The target is prebacteriocin from Alkalibacterium.

Target sequence: MNKSEQNQLIDLMSTAYSDPEVKTDGQMHQLLFDYAKQLSEGHNGRPICVGLSKEIGYFSLRNNMNTPQSLIELHNFVSPVQLSYGERMSATWWPGGG

Starting nanobody, numbered sequentially along the chain: QVQLVESGGGLVQAGGSLRLSCAASGFTSSILFMAWFRRAPGKEREFVAAIFSVGDDTFYTDSVKGRFTISRDHAKNTVSLQMNSLRPEDTAVYYCATLPGYNMKNYWGQGTRVTVSA

Folding the sequences together gives this model.
Amino acid sequence: MNKSEQNQLIDLMSTAYSDPEVKTDGQMHQLLFDYAKQLSEGHNGRPICVGLSKEIGYFSLRNNMNTPQSLIELHNFVSPVQLSYGERMSATWWPGGG
Amino acid sequence: QVQLVESGGGLVQAGGSLRLSCAASGFTSSILFMAWFRRAPGKEREFVAAIFSVGDDTFYTDSVKGRFTISRDHAKNTVSLQMNSLRPEDTAVYYCATLPGYNMKNYWGQGTRVTVSA
Repeated sequence: MNKSEQNQLIDLMSTAYSDPEVKTDGQMHQLLFDYAKQLSEGHNGRPICVGLSKEIGYFSLRNNMNTPQSLIELHNFVSPVQLSYGERMSATWWPGGG
Repeated sequence: QVQLVESGGGLVQAGGSLRLSCAASGFTSSILFMAWFRRAPGKEREFVAAIFSVGDDTFYTDSVKGRFTISRDHAKNTVSLQMNSLRPEDTAVYYCATLPGYNMKNYWGQGTRVTVSA
């Protein structure tokens, strides 16, 4: 990830971290903090994007498919990374059967 | 156009088994997961099981752990829910749901009814 993309990621994560609907979910709240810390320590942003996408999915499942707007926007930013990674590992999952 | 079609519901005696299937079509991109939810009479819809596209990781609600198994059939591009040791409390309409990777738009099937008699 370039520096501009990392800064945008951090901004979206901070917005989600401050969201009251996210704060009531201790798992997601702690995750956002931990990943932000890893980014600030220079860790690779790509695995973090993959992890965020998956954990937002878990959040949606445990919240009856209700996802706060802050997490939707964060997911939209990170999902191209997760989808690209997932396409290499699971390319035939949904082969466009339309 | 995205479509989810459930099948395999029916009437079964307590202790019996059923296998539900969900066929998904019309997606233009990868999906994040396929999940099963259920709605019992007079109750709100609740999560049952999910399988994620990356790694085939599975997740279950506590009341079905050890009895229900979610799996995917790569050859048929379907997701199944094997339901064993069924109880009357499992009586519900079972819905297949998915969340694509972008915009987190929810897609739901019309449901398949499972009735477990005492």

None of these binders has been made or tested, so all structures and effects on binding are predictions.

## Variant 1: Tyr102Asp

With Tyr102Asp, predicted binding is probably indistinguishable from that of the starting design. The tyrosine, in CDR3, rests against target Asn76, whereas the shorter aspartate only grazes target Asn76 and Ser79. Binder Asn103 also loses a hydrogen bond to target Asn76. The aromatic ring appears dispensable, but replacing it brings no gain, and the starting design stays.

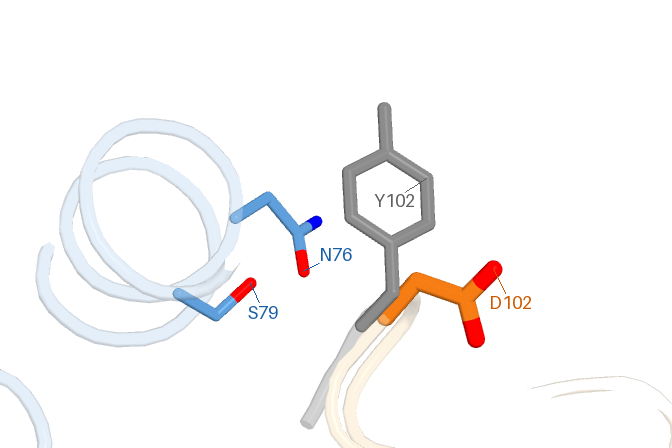
Tyr102Asp beside target Asn76 and Ser79, with the old side chain in gray, the new one in orange and target residues in blue. Each close-up shows one of several predicted models, with close polar atoms joined by dashes; only those that persist from model to model count as bonds in the text.

## Variant 2: Ile31Phe

Our calculations indicate that Ile31Phe is neutral toward complex formation. In CDR1, isoleucine touches target Trp94, and the larger phenylalanine reaches target Trp93 as well. Losses elsewhere may offset this added aromatic contact, among them the backbone hydrogen bond from binder Gly101 to target His75. The change is not kept.

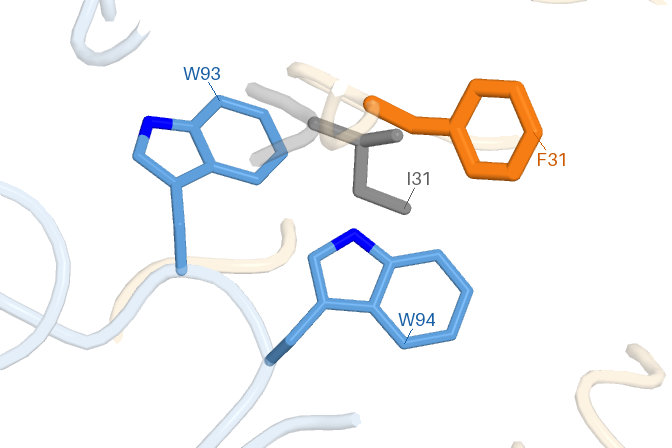
Ile31Phe with target Trp93 and Trp94.

## Variant 3: Met104Ala

When Met104Ala is applied, binding is expected to stay about the same. The CDR3 methionine lies against target Ile56, Ile72 and His75, while alanine only brushes Ile72. Binder Leu99 trades target Met65 for His75, which may partly compensate. Methionine stays, although it seems to matter less than its contacts suggest.

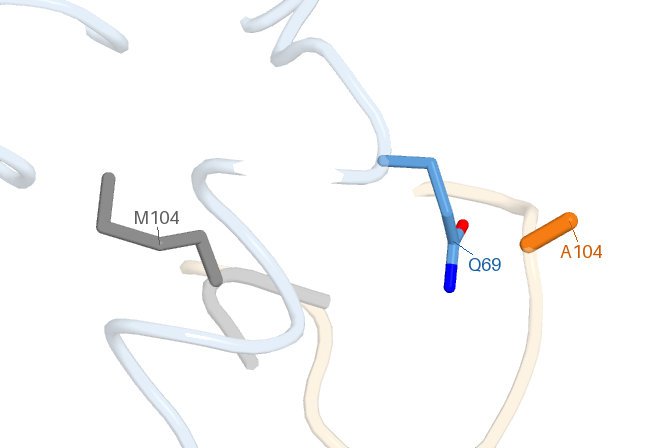
Met104Ala near target Gln69, with the old binder laid onto the new pose.

## Variant 4: Leu32Thr

Leu32Thr probably leaves modelled affinity level with the best design so far. The CDR1 leucine skims target Ser53, Gly57 and His75, and threonine, which brings a hydroxyl, forms a hydrogen bond to that histidine. However, binder Gly101 and Asn103 lose their backbone hydrogen bonds to target His75 and Asn76. This looks like an exchange of polar contacts without net benefit, and leucine is retained.

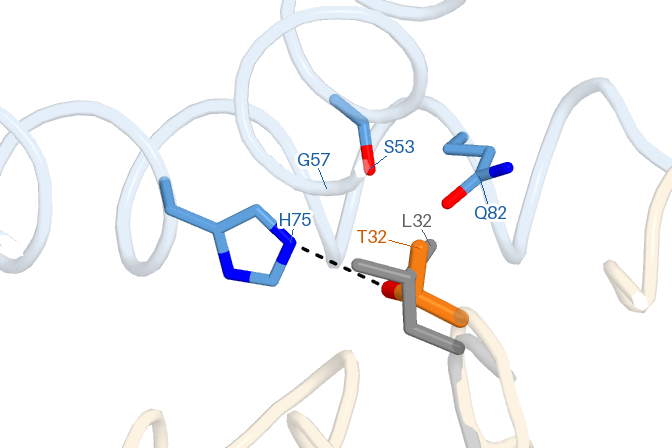
Leu32Thr among target Ser53, Gly57, His75 and Gln82.

## Variant 5: Asn106Phe

By calculation, Asn106Phe disfavors complex formation. The CDR3 asparagine sits against target Met65 and hydrogen-bonds to its backbone. Phenylalanine cannot make that bond, and its rigid ring may be too bulky for the site. The variant cannot be placed reliably on the target, so the cause remains uncertain. The change is dropped.

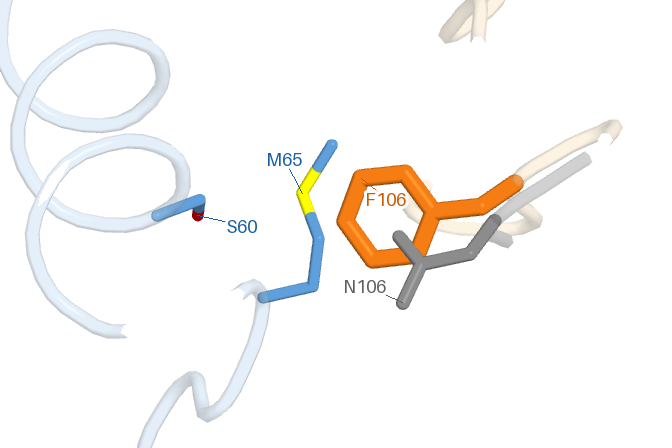
Asn106Phe with target Ser60 and Met65.

## Variant 6: Phe52Val

With Phe52Val in place, binding is expected to weaken. The CDR2 phenylalanine covers target Lys54, Gly57, Tyr58 and Leu61, along one face of a helix. Valine is plausibly too small to span that surface, though the variant yields no dependable pose to confirm this. Phenylalanine stays.

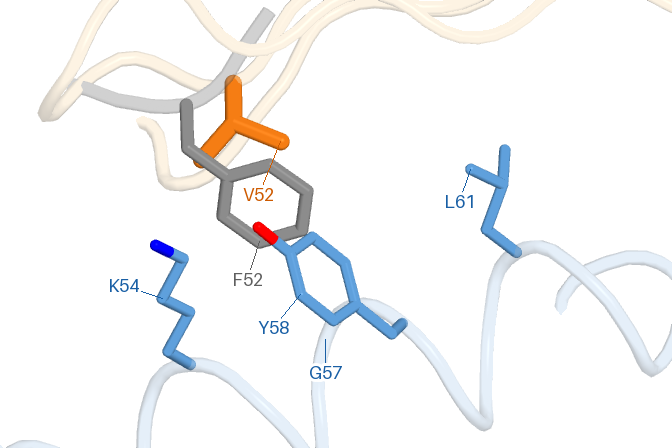
Phe52Val with target Lys54, Gly57, Tyr58 and Leu61.

## Variant 7: Val54Ser

Val54Ser is predicted to bind about as tightly as the best design so far. The CDR2 valine only just reaches target Lys54, and serine makes no lasting contact with the target. With so little hydrophobic contact to lose, a small polar side chain apparently serves equally well. The change is not adopted.

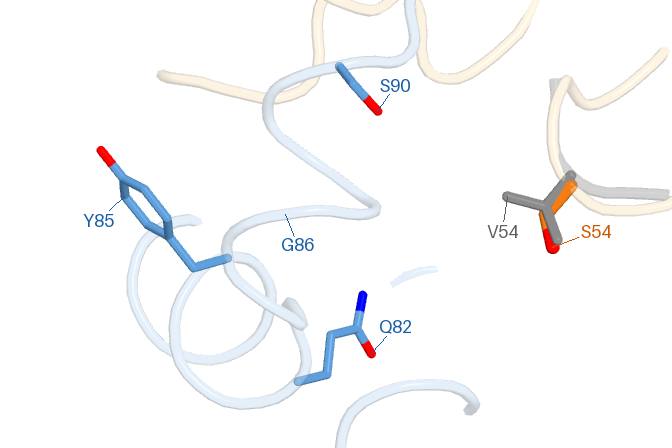
Val54Ser with target Gln82, Tyr85, Gly86 and Ser90.

## Variant 8: Ser29Asp

Our calculations indicate that Ser29Asp favors complex formation. The CDR1 serine has no stable contact with the target, and aspartate merely grazes target Trp94, so the contacts do not explain the gain. An effect on loop shape or longer-range electrostatics is possible. The variant becomes the best design so far, and Asp29 is carried forward.

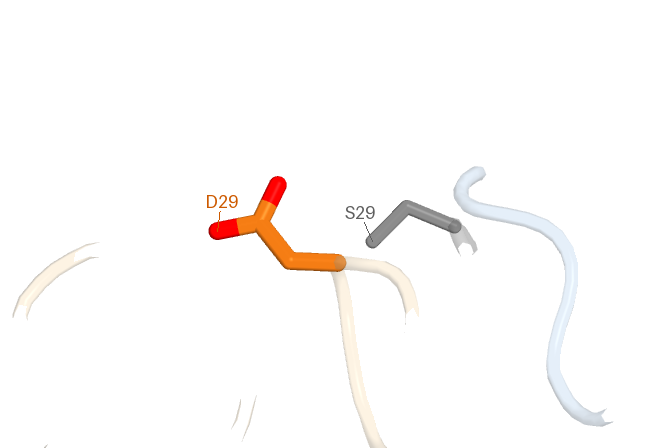
Ser29Asp, with no target residue close enough to be drawn.

## Variant 9: Phe33Tyr

When Phe33Tyr is applied, predicted binding strengthens. The CDR1 phenylalanine contacts target Gly57, Leu61 and Met65. Tyrosine instead lies along target Lys54, Gly57, Tyr58 and Leu61, and hydrogen-bonds to the backbone of Lys54. A glycine leaves room for a ring to approach a helix closely, and the added hydroxyl probably anchors it there.

The neighbors adjust too: binder Phe47 gains target Tyr58 and binder Phe59 gains target Lys54, while binder Phe52 leaves target Gly57. Tyr33 joins Asp29 in the best design so far.

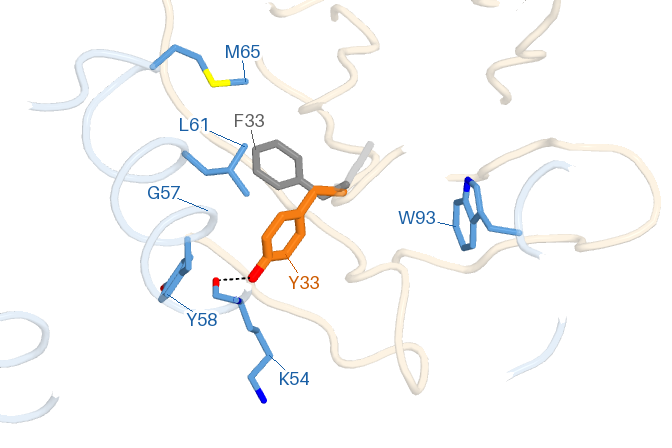
Phe33Tyr with target Lys54, Gly57, Tyr58, Leu61 and Met65.

## Variant 10: Tyr102Asp with Asp29 and Tyr33

In this new setting, Tyr102Asp is probably indistinguishable from the best design so far in computed affinity. The tyrosine's packing against target Asn76 gives way to glancing contact with target His75 and Asn76, and binder Gly101 loses a backbone hydrogen bond to target Ser79. A neutral result in both settings supports the view that the ring contributes little. Tyrosine remains.

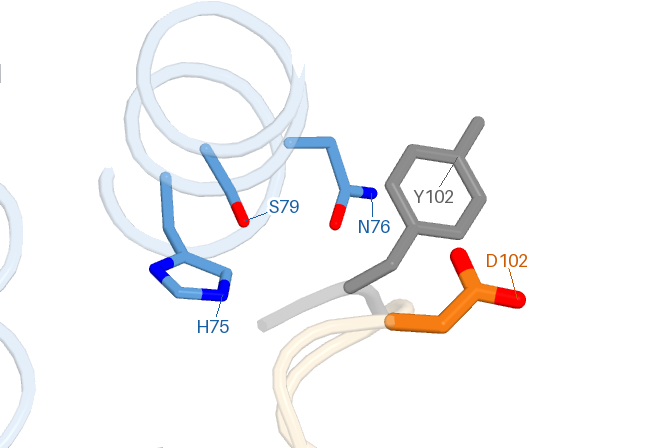
Tyr102Asp with target His75, Asn76 and Ser79.

## Variant 11: Tyr33Glu

Tyr33Glu is calculated to disfavor complex formation strongly. Glutamate gives up the tyrosine's hydrogen bond and its packing from target Lys54 to Leu61, making only faint contact with target His75. The binder shifts, and its Phe47 and Phe52 lose target Tyr58 and Lys54, respectively. A flexible, charged side chain seems a poor substitute for a ring on this surface, and the change is rejected.

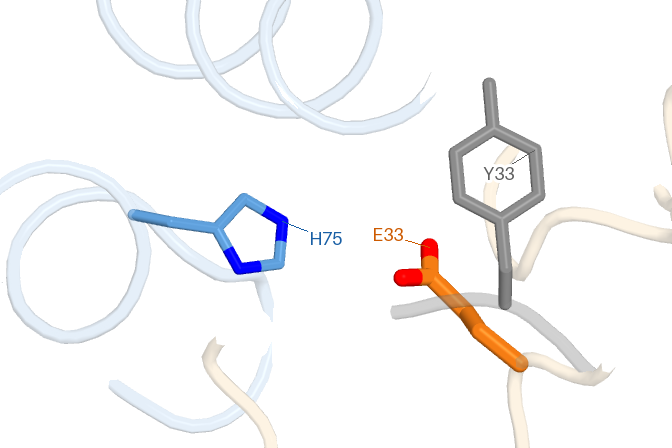
Tyr33Glu near target His75, with the old binder laid onto the new pose.

## Variant 12: Leu32Pro

Once Leu32Pro is introduced, binding is expected to weaken sharply. Leucine now rests on target Ser53, whereas proline finds no steady partner. The pose moves, and binder Gly101 loses its backbone hydrogen bonds to target His75 and Ser79. Since threonine is tolerated here in the starting design, the likelier cause is that proline constrains the backbone next to binder Tyr33. Leucine stays.

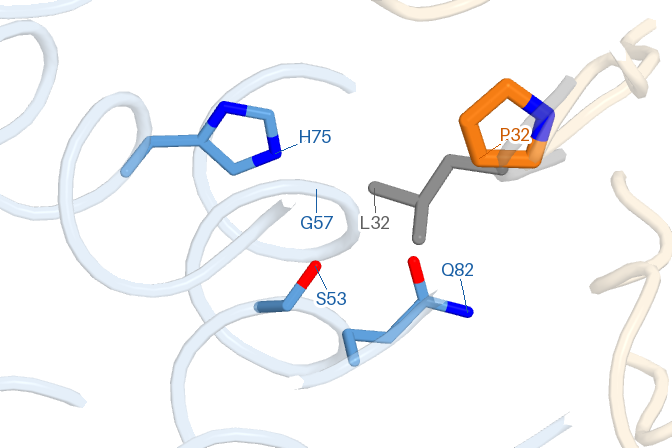
Leu32Pro among target Ser53, Gly57, His75 and Gln82.

## Variant 13: Ser53Asp

Ser53Asp gives a modelled complex that is probably looser than that of the best design so far. The CDR2 serine lightly touches target Gln82 and Trp93. Aspartate presses against target Thr92 and Trp93 and hydrogen-bonds to the latter, so the contacts alone would suggest a gain. Stripping water from a carboxylate may cost more than these contacts repay. Serine is kept.

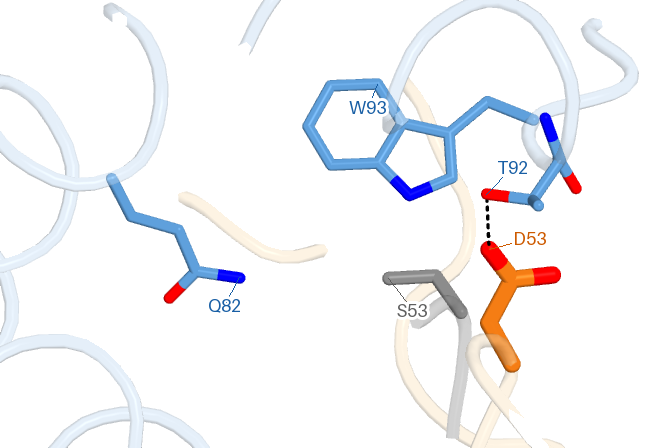
Ser53Asp with target Gln82, Thr92 and Trp93.

## Variant 14: Gly55Pro

Our calculations indicate that Gly55Pro heavily disfavors complex formation. The glycine scarcely meets target Ser90, so little direct contact is at stake, yet the proline variant has no reliable placement. Glycine can adopt backbone angles that proline cannot, and CDR2 may need them to present binder Phe52 and Asp57. The change is discarded.

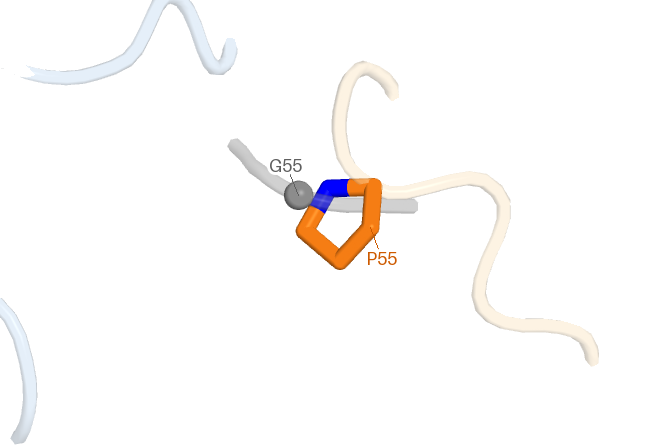
Gly55Pro, with no target residue near enough to be shown.

## Variant 15: Val54Ile

With Val54Ile applied, predicted affinity is essentially unchanged. Valine at this stage touches target Gly86, and the longer isoleucine touches target Gln82 instead. Taken with the neutral serine variant, this suggests that the position tolerates modest differences in size and polarity. Valine remains.

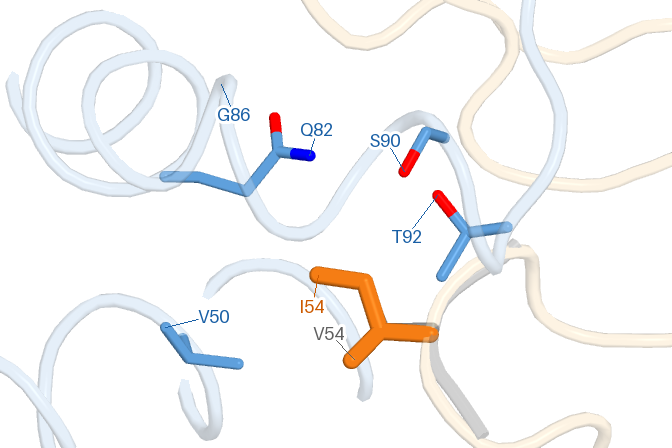
Val54Ile with target Val50, Gln82, Gly86, Ser90 and Thr92.

## Variant 16: Tyr33Asp

Tyr33Asp is predicted to bind far more loosely than the best design so far. Aspartate lacks the ring that covers target Gly57, Tyr58 and Leu61, and is probably too short to reach the backbone of target Lys54. No trustworthy pose emerges, but the result agrees with the glutamate variant in suggesting that an acid cannot replace the aromatic ring. Tyrosine is retained.

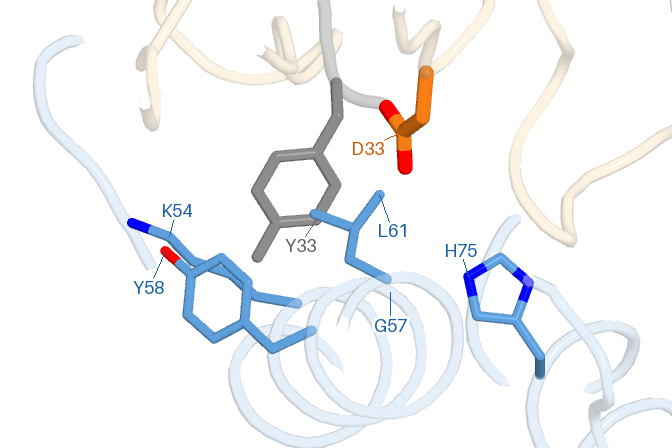
Tyr33Asp with target Lys54, Gly57, Tyr58, Leu61 and His75.

## Variant 17: Tyr102Leu

By calculation, Tyr102Leu strongly disfavors complex formation. Where tyrosine leans on target Asn76, leucine only skims target Asn76 and Ser79. Farther away, binder Tyr33 loses its packing against target Lys54, binder Phe47 leaves target Tyr58, and binder Arg45 loses a hydrogen bond to target Asn64.

Because aspartate is tolerated here, loss of the ring is an unlikely explanation. This polar patch may prefer a side chain with a polar group, although the local contacts do not account for the distant losses. The change is dropped.

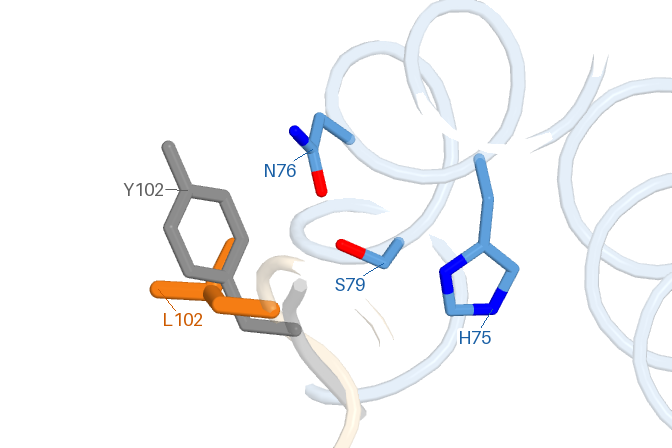
Tyr102Leu with target His75, Asn76 and Ser79.

## Variant 18: Asn106Ile

When Asn106Ile is applied, binding is expected to strengthen. By now the asparagine touches target Met65 without its earlier hydrogen bond. Isoleucine keeps that contact with a nonpolar surface that probably suits methionine better, and with less bulk than phenylalanine. In the binder's framework, Phe37 and Trp108 lose target Met65, while Phe47 gains target Arg62. Ile106 is carried forward with Asp29 and Tyr33.

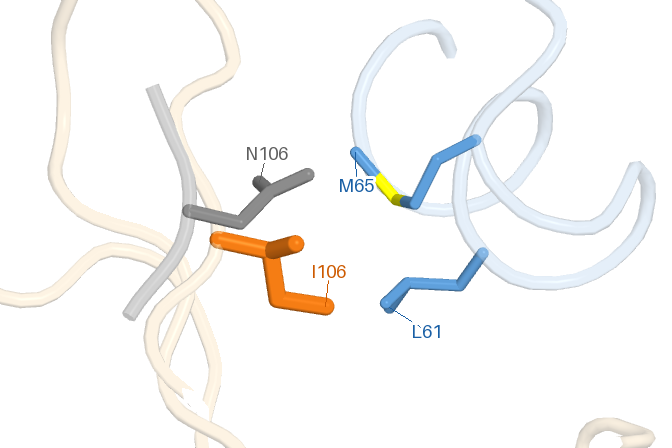
Asn106Ile with target Leu61 and Met65.

## Variant 19: Ile106Val

Ile106Val probably makes the modelled complex much looser than that of the best design so far. Valine still meets target Met65, but the pose shifts. Binder Tyr33 picks up target Met65 and loses both its hydrogen bond to target Lys54 and its packing against target Lys54 and Tyr58. Removing a single carbon may let the binder settle differently around the methionine, at the expense of the tyrosine's anchorage. Isoleucine stays.

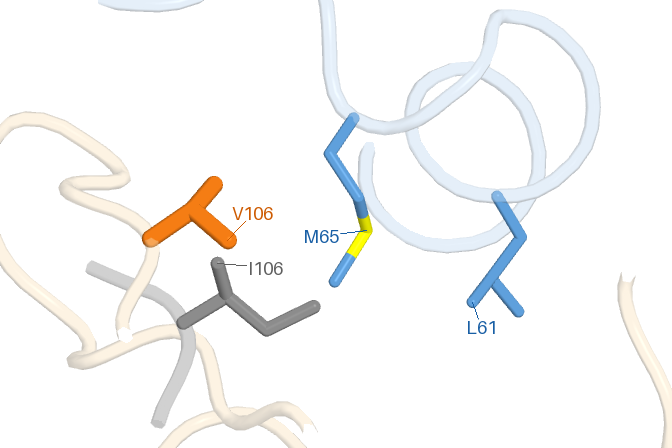
Ile106Val with target Leu61 and Met65.

## What the target wants from a binder

The best design overall is variant 18, which combines Ser29Asp, Phe33Tyr and Asn106Ile. It is predicted to bind far better than the starting design, with moderate confidence in the modelled interface.

Final sequence: QVQLVESGGGLVQAGGSLRLSCAASGFTDSILYMAWFRRAPGKEREFVAAIFSVGDDTFYTDSVKGRFTISRDHAKNTVSLQMNSLRPEDTAVYYCATLPGYNMKIYWGQGTRVTVSA

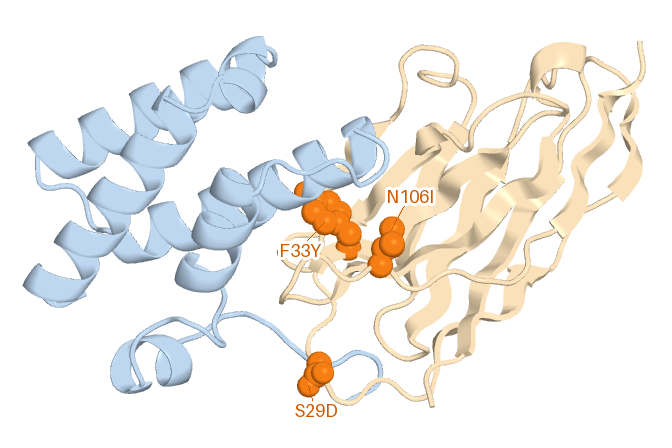
The whole final complex, with the target in pale blue, the binder in pale orange and side chains that differ from the start as orange spheres.

The predictions favor aromatic cover of the target helix that bears Lys54, Gly57, Tyr58 and Leu61. At binder position 33, tyrosine does best among the residues tried, pairing a ring with a hydrogen bond to the target backbone. At binder position 52, phenylalanine is preferred to valine. Binder Phe37, Phe47 and Phe59 extend this surface, and binder Asp57 forms a salt bridge with target Lys54, though no variant tests these positions.

In CDR3, the predictions favor isoleucine at position 106, a medium-sized hydrophobic partner for target Met65. Binder Gly101 and Asn103 supply hydrogen bonds to target His75, Asn76 and Ser79, and between them position 102 accepts tyrosine or aspartate. Aspartate is also favored at binder position 29, for no evident structural reason, while positions 31, 54 and 104 tolerate the changes tried.

On the binder, the predictions argue against acidic side chains at 33, aspartate at 53, proline at 32 or 55, leucine at 102, and phenylalanine or valine at 106. An added contact is not enough to improve predicted binding, and several of the largest setbacks coincide with disturbed aromatic packing on the target helix, even when the change lies elsewhere.